The target is holo-[acyl-carrier-protein] synthase, a bacterial enzyme that attaches a phosphopantetheine arm to acyl carrier protein. The site is a stretch of β-strands bordered by loops and short helical segments, and the binder is a 119-residue nanobody.

Target sequence: MIVGLGLDVVEVARVAQALARHGERFLFRCFLPGELARPHDPEHVAGLFAAKEAAFKALGTGWGEGVGWHDVVVERDAAGKPNLTFHGPAQERMQTLGAQRVLVSITHTDHWAAAVVILSL

Starting nanobody: QVQLAETGGGLVQPGGARTLSCAASESVAGFKTTGWYRQAPGKPRELVAEITDDGKTKYGDSLKGRFTISRDNAANTVNLQMNNLAPEDTALYYCNARVLRRDYTQVYWGQGTQVTVSS

In silico complex, binder last:
């Protein structure tokens, strides 16, 4: 049973501009060390940024209120496929929803990145 | 389906020590994280400690170095050593695992073991 659903679309150029303007400050605000396989690749960063935004929407926290960027963490399996794990307030919200599974799918073109997050029993 | 079973709870005097053990029905070496949470009456469940598949550890802010998490792959357990226990450590202690499956991340919880620190 699905208990949360979030979708987000991010313009790659806006991520590239944030990287150019703020550099590593932007990255460290949104990601812990090691979450990004290619931190200088705007398409890669935009995809994972969209995944975290979709996760916030799936948790139903509003504009990230109570759940921060580092509470949603990108983990990779042995094949390098990205997954999400929830910690702190995100884990608390997941438990309140009764969710035990987190699904993420990410896609991009050279212009746009999109992600969907599903929370299920 | 992963099953997690906690042991080692019970009554302990202030200043005492106790080791909790979490046994798993699958190899703990294959879990992305394994950890311990606790919940005191009327309070939210809080992180006590967790250990990742690559051996990194994280502890809850309030523990002040008194607790140590370790993974024993041969025994297939994740253990929490608790030292210098105080009444505020009284809680139901839960084992938790995060497992990366092919198409999703799965979270498992144990049933919990009670630790009571008497005054």
């Amino acid at each position: 049973m699905i208990v949360g659903l979030g979708l987000d679309v991010v313009e790659v150029a806006r991520v590239a501009q944030a990287l150019a303007r703020h550099g590593e400050r932007f990255l460290f605000r949104c990601f812990l060390p090691g979450e990004l396989a290619r931190p200088h690749d705007p398409e890669h960063v935009a995809g994972l940024f969209a995944a975290k935004e979709a996760a916030f929407k799936a948790l139903g926290t509003g504009w990230g209120e109570g759940v921060g960027w580092h509470d949603v963490v990108v983990e990779r399996d042995a094949a390098g496929k990205p997954n999400l794990t929830f910690h702190g307030p995100a884990q608390e919200r997941m438990q309140t929803l009764g969710a035990q599974r987190v699904l993420v799918s990410i896609t991009h073109t050279d212009h746009w990145a999109a992600a969907v997050v599903i929370l299920s029993l | 389906q992963v099953q997690l079973a906690e042991t080692g709870g019970g009554l302990v005097q202030p200043g005492g020590a106790r080791t909790l053990s979490c046994a798993a029905s699958e190899s703990v070496a294959g879990f992305k994280t394994t950890g311990w949470y606790r919940q005191a009456p009327g309070k939210p469940r809080e992180l006590v400690a967790e250990i990742t598949d690559d051996g990194k550890t994280k502890y809850g802010d309030s523990l002040k170095g008194r607790f140590t998490i370790s993974r024993d792959n041969a025994a297939n357990t994740v253990n929490l050593q608790m030292n210098n226990l105080a009444p505020e450590d009284t809680a139901l202690y839960y084992c938790n695992a995060r497992v990366l499956r092919r198409d999703y991340t799965q979270v498992y919880w144990g049933q919990g073991t009670q630790v009571t620190v008497s005054s």

Residues are numbered sequentially along each chain, not by an antibody scheme. All structures and binding changes here come from computation, and none is confirmed by measurement.

At the start, the nanobody's third binding loop, CDR3, runs along the target's strands, with binder T105 and V107 making backbone hydrogen bonds to target V102 and Q100. Each candidate is made from, and compared with, the best design so far. Mutated positions always belong to the binder.

## Candidate 1

Problem: CDR3 changes from R to T at position 98, R to P at 102 and D to Y at 103. R98 packs against target T85 and H87 and hydrogen-bonds to the F86 backbone. R102 and D103 meet target K81 through a backbone hydrogen bond and a salt bridge, respectively. What happens to binding?

Solution: Predicted affinity rises sharply, and all three mutations carry forward. T98 keeps only target T85, and P102 and Y103 merely graze the target, but framework Y37 and L47 gain contacts with target E92 and G88. The nanobody may be seated better, though no single mutation can be credited.

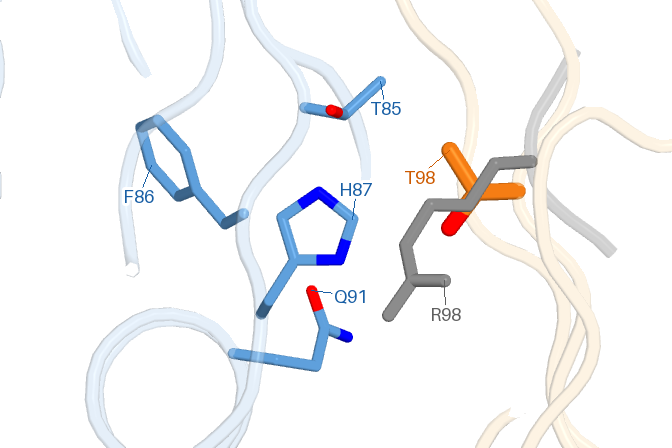
R to T at position 98 near target T85, F86, H87 and Q91, with the old side chain gray, the new one orange and target residues blue. Throughout, dashed lines are the polar contacts of just the one model drawn; the text follows the consensus of the predictions, so the two can differ.

## Candidate 2

Problem: The mutations are K to Y at position 32 in CDR1, P to L at 102 and Y to V at 104. K32 forms a salt bridge with target E75, P102 grazes target D77 and K81, and Y104 rests on target R101 and L103. How does the complex respond?

Solution: The set is computed to be highly unfavorable, and no reliable binding arrangement emerges. Losing both a charge pair and a broad aromatic contact could be responsible.

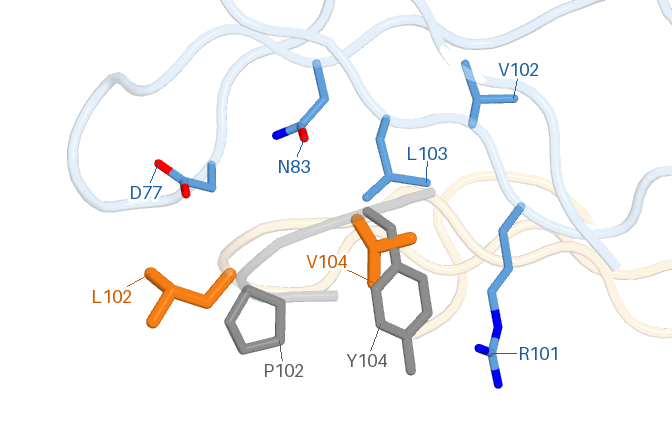
P to L at 102 and Y to V at 104, near target D77, R101 and L103.

## Candidate 3

Problem: CDR3 takes L to W at position 100, R to V at 101 and Y to H at 103. L100 packs against target E75, while the other two only skim the strands around target N83. What is the effect?

Solution: The calculation strongly disfavors this candidate. W100 spreads over target E75, R76, D77, N83 and T85, but binder K32 stops packing against target E75. The large ring may crowd the lysine aside, although the other mutations could contribute.

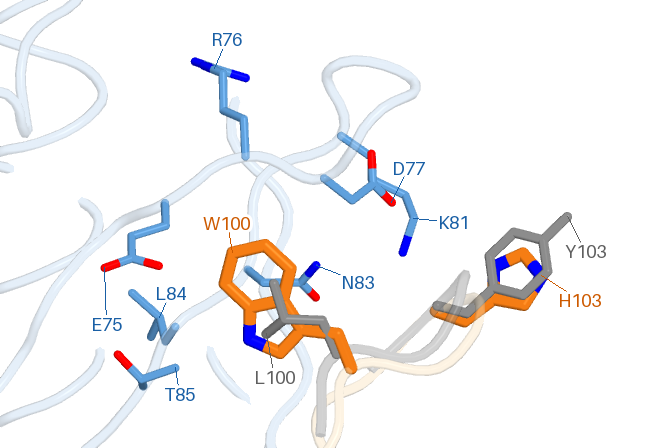
L to W at 100 and Y to H at 103, near target E75, D77, K81 and N83.

## Candidate 4

Problem: T98 sits against target T85, and L100 against target E75. What follows from T to L at position 98 with L to E at 100?

Solution: The pair is predicted to destabilize the complex severely, leaving its geometry uncertain. A glutamate close to target E75 and D77 would plausibly be repelled, but the leucine's share is unknown.

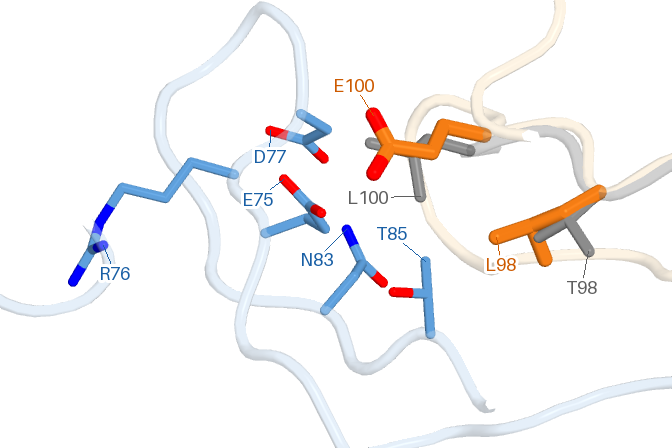
T to L at 98 and L to E at 100, overlaid on the earlier pose near target E75, D77 and T85.

## Candidate 5

Problem: In CDR2, K58 forms a salt bridge with target D71. What does K to Y at position 58 do?

Solution: Predicted affinity is about unchanged, and lysine stays. Y58 finds no lasting contact, which suggests that the lysine's bridge is worth little, as is common for charge pairs exposed to water.

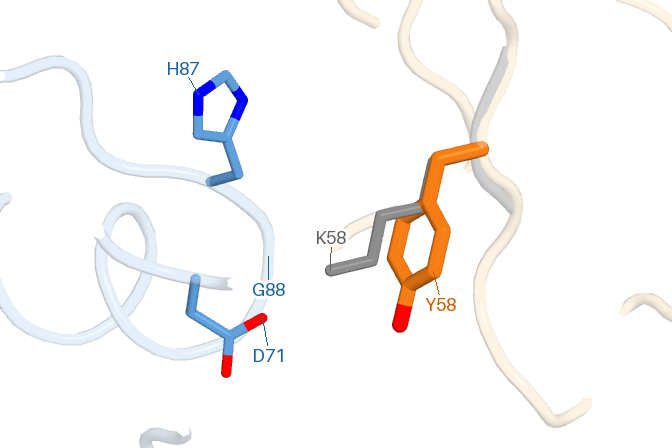
K to Y at 58, near target D71, H87 and G88.

## Candidate 6

Problem: T105 in CDR3 hydrogen-bonds to the backbone of target L84 and pairs its own backbone with target V102. How does T to S at position 105 fare?

Solution: The calculation is essentially indifferent, so threonine remains. S105 preserves both bonds. Backbone bonds to target N83 appear, while binder Q106 loses one to target Q100. The shared hydroxyl probably matters more than threonine's methyl group.

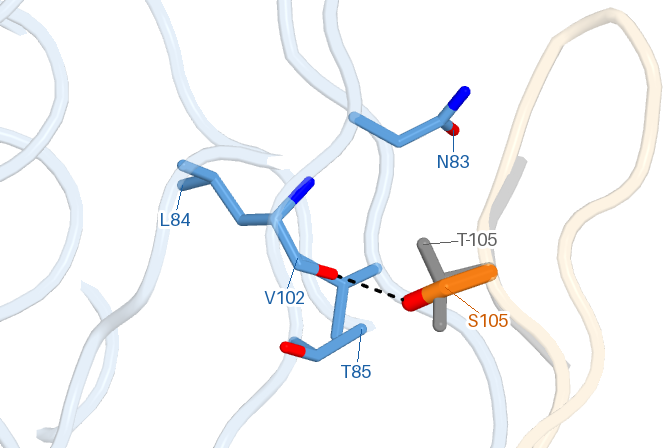
T to S at 105, near target N83, L84 and V102.

## Candidate 7

Problem: With T105 again bonded to target L84 and V102, what about T to E at position 105?

Solution: Predicted affinity falls steeply, and the nanobody has no dependable placement. Glutamate is longer, charged and unable to donate a side-chain hydrogen bond, so it likely cannot fit where the small hydroxyl meets the target backbone.

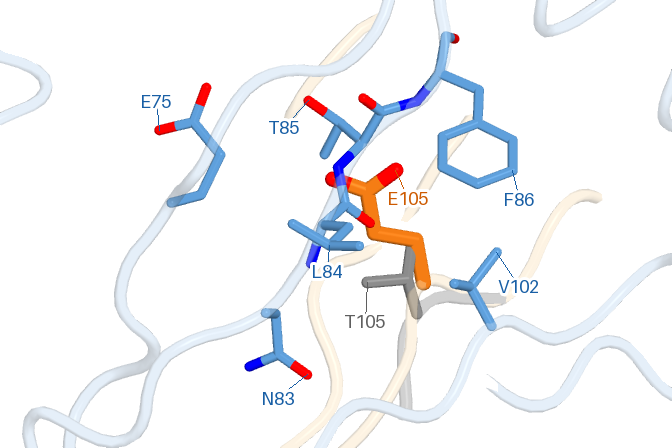
T to E at 105, overlaid on the earlier pose near target L84, T85 and V102.

## Candidate 8

Problem: CDR3 receives N to T at position 96, P to D at 102 and T to N at 105. N96 brushes target Q91, P102 brushes target D77 and K81, and T105 bonds to target L84 and V102. Which way does binding move?

Solution: The combination is heavily disfavored by the calculation, which settles on no convincing complex. Losing the hydroxyl at 105 is one suspect, and placing an acid near target D77 is another.

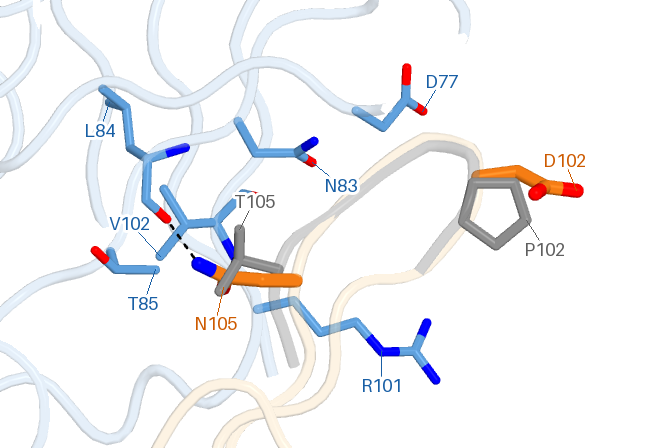
P to D at 102 and T to N at 105, near target D77, L84 and V102.

## Candidate 9

Problem: L100 lies against target E75, and Y104 against target R101 and L103. What comes of L to F at position 100 and Y to I at 104?

Solution: The change is computed to be unfavorable. F100 reaches target E75, D77, N83 and T85, and I104 keeps the tyrosine's partners. However, binder K32, V107 and W109 lose their packing on target E75, M94 and Q91, respectively. As with tryptophan, a ring at 100 may gain local contact at the expense of the wider fit.

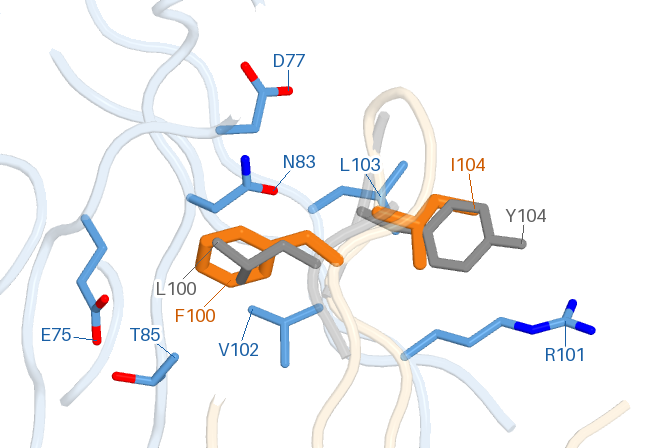
L to F at 100 and Y to I at 104, near target E75, T85, R101 and L103.

## Candidate 10

Problem: Binder Y103 lightly touches target K81, N83 and L103. What results from Y to G at position 103?

Solution: Glycine is predicted to stabilize the complex and is carried forward. It grazes the same residues plus target D77, so contacts do not explain the gain. Glycine tolerates unusual backbone angles and may let the loop turn with less strain.

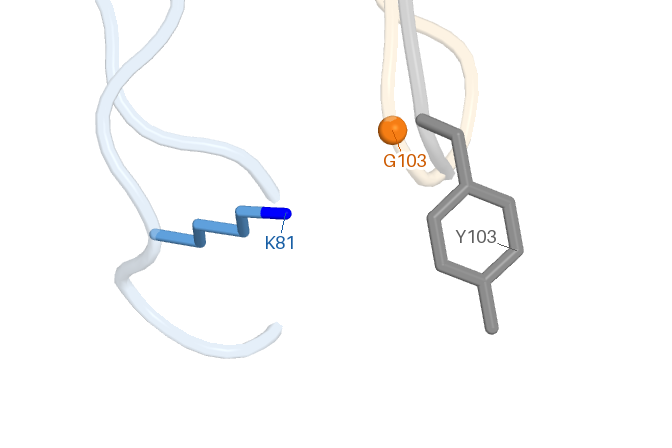
Y to G at 103, near target K81.

## Candidate 11

Problem: This candidate has E to K at position 50, K to L at 58 and G to W at 103. In CDR2, E50 packs and hydrogen-bonds with target H87, and K58 pairs with target D71. G103 skims the area around target K81. What is the outcome?

Solution: A large drop in affinity is predicted. K50 keeps a hydrogen bond to target H87 but not the packing, L58 has no stable partner, and W103 barely reaches the target. Binder Y37 and L47 also lose target E92. Since tyrosine at 58 is tolerated, the charge reversal and the loss of glycine are likelier causes.

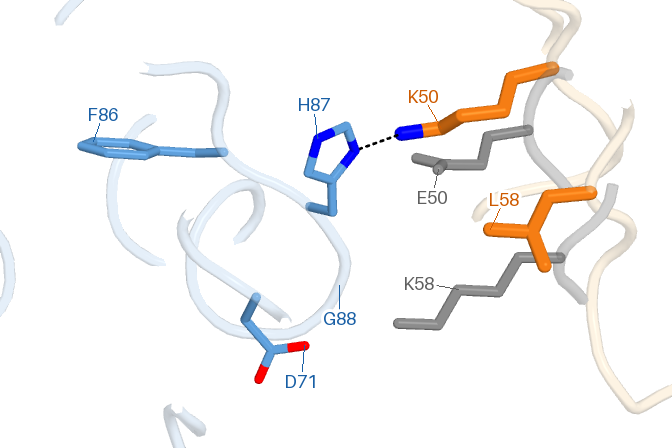
E to K at 50 and K to L at 58, near target D71 and H87.

## Candidate 12

Problem: Binder Y104 packs against target R101 and L103. How does Y to R at position 104 compare?

Solution: This mutation is predicted to destabilize the complex greatly, despite a new hydrogen bond from binder Y37 to target G88. R104 still lies against target R101 but no longer covers target L103. Repulsion between the arginines and lost hydrophobic packing are the probable reasons.

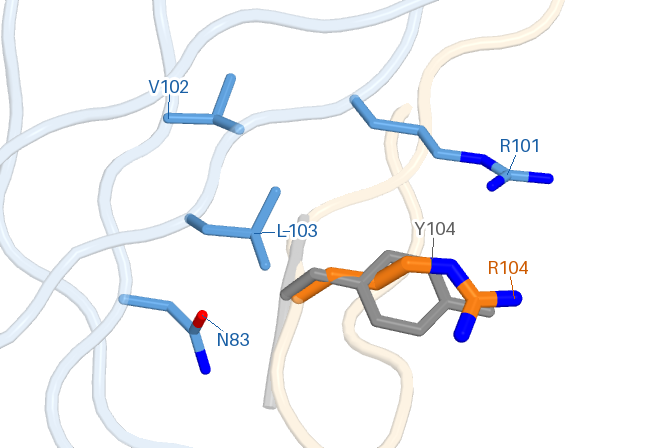
Y to R at 104, near target R101 and L103.

## Candidate 13

Problem: T33 in CDR1 just reaches target H87. What does T to H at position 33 change?

Solution: The mutation is computed to be roughly neutral and is not kept. H33 packs against target H87, but the extra contact apparently brings no net benefit.

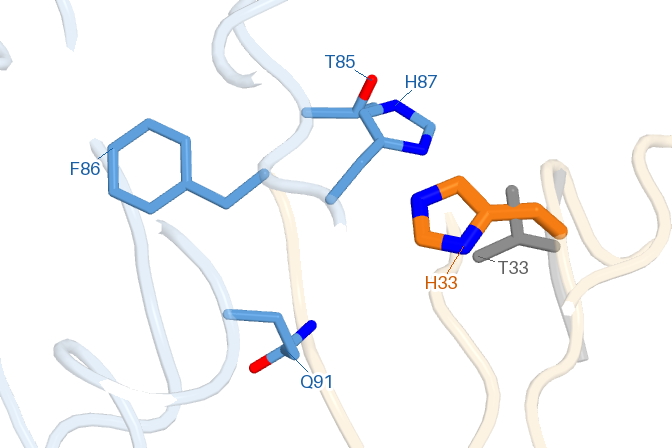
T to H at 33, near target T85, H87 and Q91.

## Candidate 14

Problem: The mutations are T to I at position 52 in CDR2, K to R at 58 and T to R at 98. T52 has no regular target contact, K58 pairs with target D71, and T98 rests on target T85. How do they fare together?

Solution: Predicted affinity falls. R58 keeps the salt bridge, bonds to the backbone of target H70 and packs against target H87. R98 trades packing on target T85 for a bond to the F86 backbone, while I52 stays clear of the target. These contacts offer no obvious explanation for the loss.

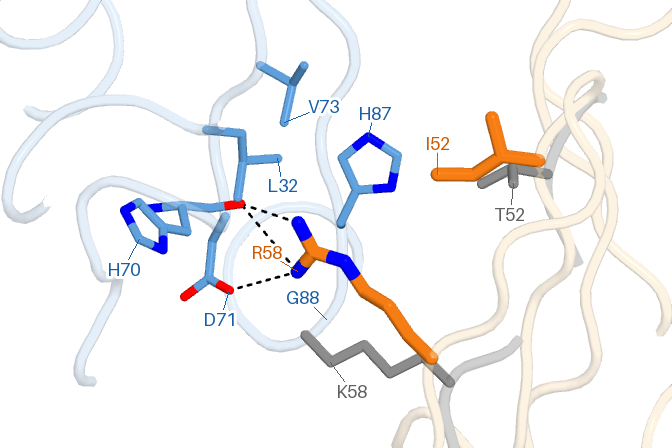
T to I at 52 and K to R at 58, near target H70, D71 and H87.

## Candidate 15

Problem: E50 packs and bonds with target H87, and N96 grazes target Q91. What happens with E to K at position 50 and N to S at 96?

Solution: The pair is computed to be very unfavorable. K50 retains only the hydrogen bond, S96 loses touch, and framework Y37 and L47 lose contacts on the target's Q91–E92 helix turn. Both candidates with K50 give up target E92, which points to the charge reversal without isolating it.

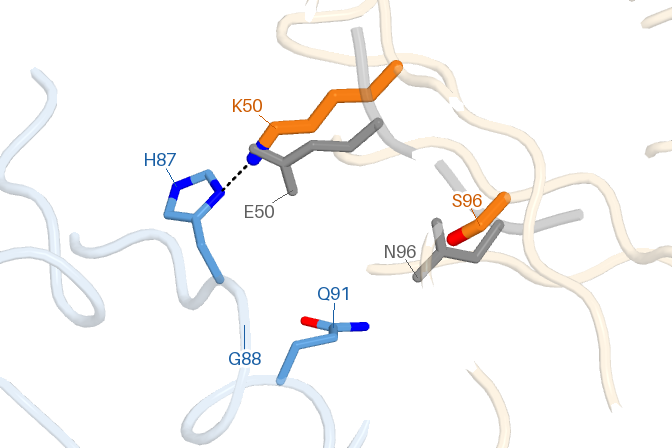
E to K at 50 and N to S at 96, near target H87, G88 and Q91.

## Candidate 16

Problem: K58 pairs with target D71, and T98 packs against target T85. What is the effect of K to R at position 58 with T to K at 98?

Solution: The calculation favors the pair, and both mutations carry forward. R58 again engages target H70, D71 and H87. K98 lies along target T85, F86 and H87, hydrogen-bonding to the F86 backbone and Q91. The framework shifts, with binder P44 replacing Y37 and L47 at target E92. Candidate 14 also has R58, so the difference presumably lies in lysine's fit at 98, in keeping T52, or both.

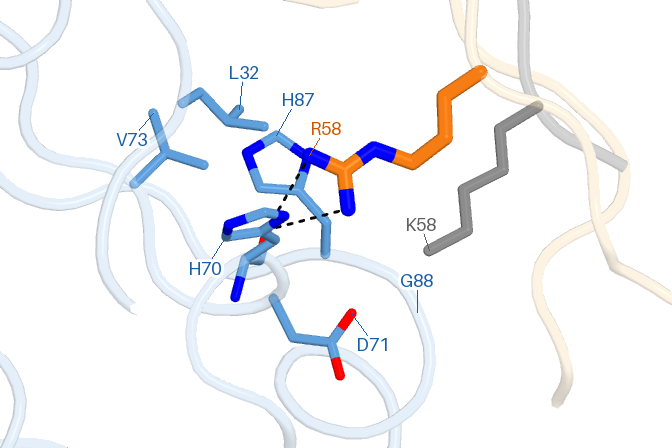
K to R at 58, near target H70, D71 and H87.

## Candidate 17

Problem: K98 contacts target T85, F86, H87 and Q91, while T105 bonds to target L84 and V102. What follows from K to R at position 98 and T to V at 105?

Solution: Predicted affinity plunges, and no trustworthy pose is found. Valine matches threonine's shape but lacks the hydroxyl that bonds to target L84. Earlier designs with R98 do dock, so valine is the stronger suspect, though it is not tested alone.

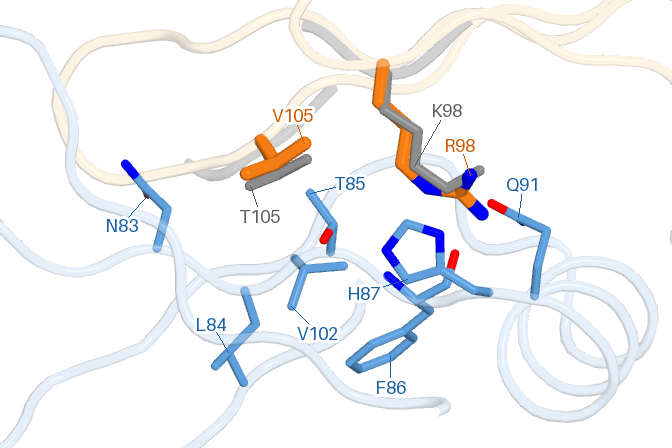
K to R at 98 and T to V at 105, overlaid on the earlier pose near target L84, F86 and V102.

## What this target wants from a binder

Candidate 16 is the best design overall, with a confidently modelled interface and much higher predicted affinity than the start. It differs from the starting nanobody by R58, K98, P102 and G103.

Final sequence: QVQLAETGGGLVQPGGARTLSCAASESVAGFKTTGWYRQAPGKPRELVAEITDDGKTRYGDSLKGRFTISRDNAANTVNLQMNNLAPEDTALYYCNAKVLRPGYTQVYWGQGTQVTVSS

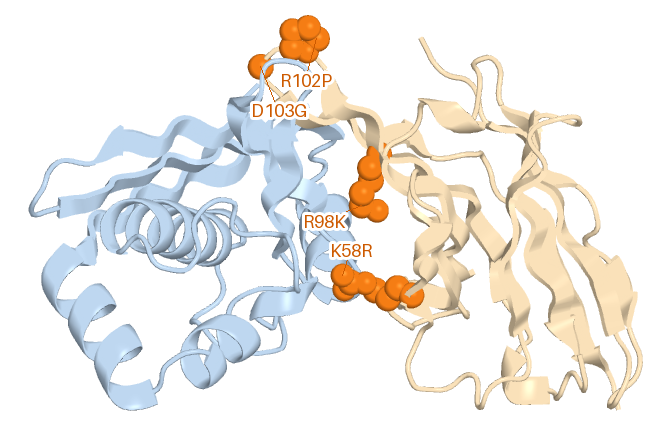
The final complex, with the target pale blue, the binder pale orange and side chains that differ from the start as orange spheres.

The predictions favor a CDR3 whose positions 105 to 107 lie along the target's Q100–V102 strand. Position 105 calls for a small hydroxyl, threonine or serine, to reach the backbone of target L84. Tyrosine at 104 suits target R101 and L103. Glycine is preferred to tyrosine at 103, beside a proline at 102 whose own contribution is not isolated.

Around target H87, the calculations favor glutamate at binder position 50, together with arginine at 58 and lysine at 98, which add hydrogen bonds to the target backbone. The best design also keeps binder K32 and a modest leucine at 100 against target E75, while framework Y37, P44, R45, L47 and W109 cover the target from G88 to Q95.

The clearest things to avoid, by prediction, are arginine at 104 and glutamate at 105. Evidence from combined mutations also counts against aromatic or acidic residues at 100, lysine at 50, and asparagine or valine at 105. Extra contacts alone are a poor guide here, since several candidates gain them with no predicted benefit.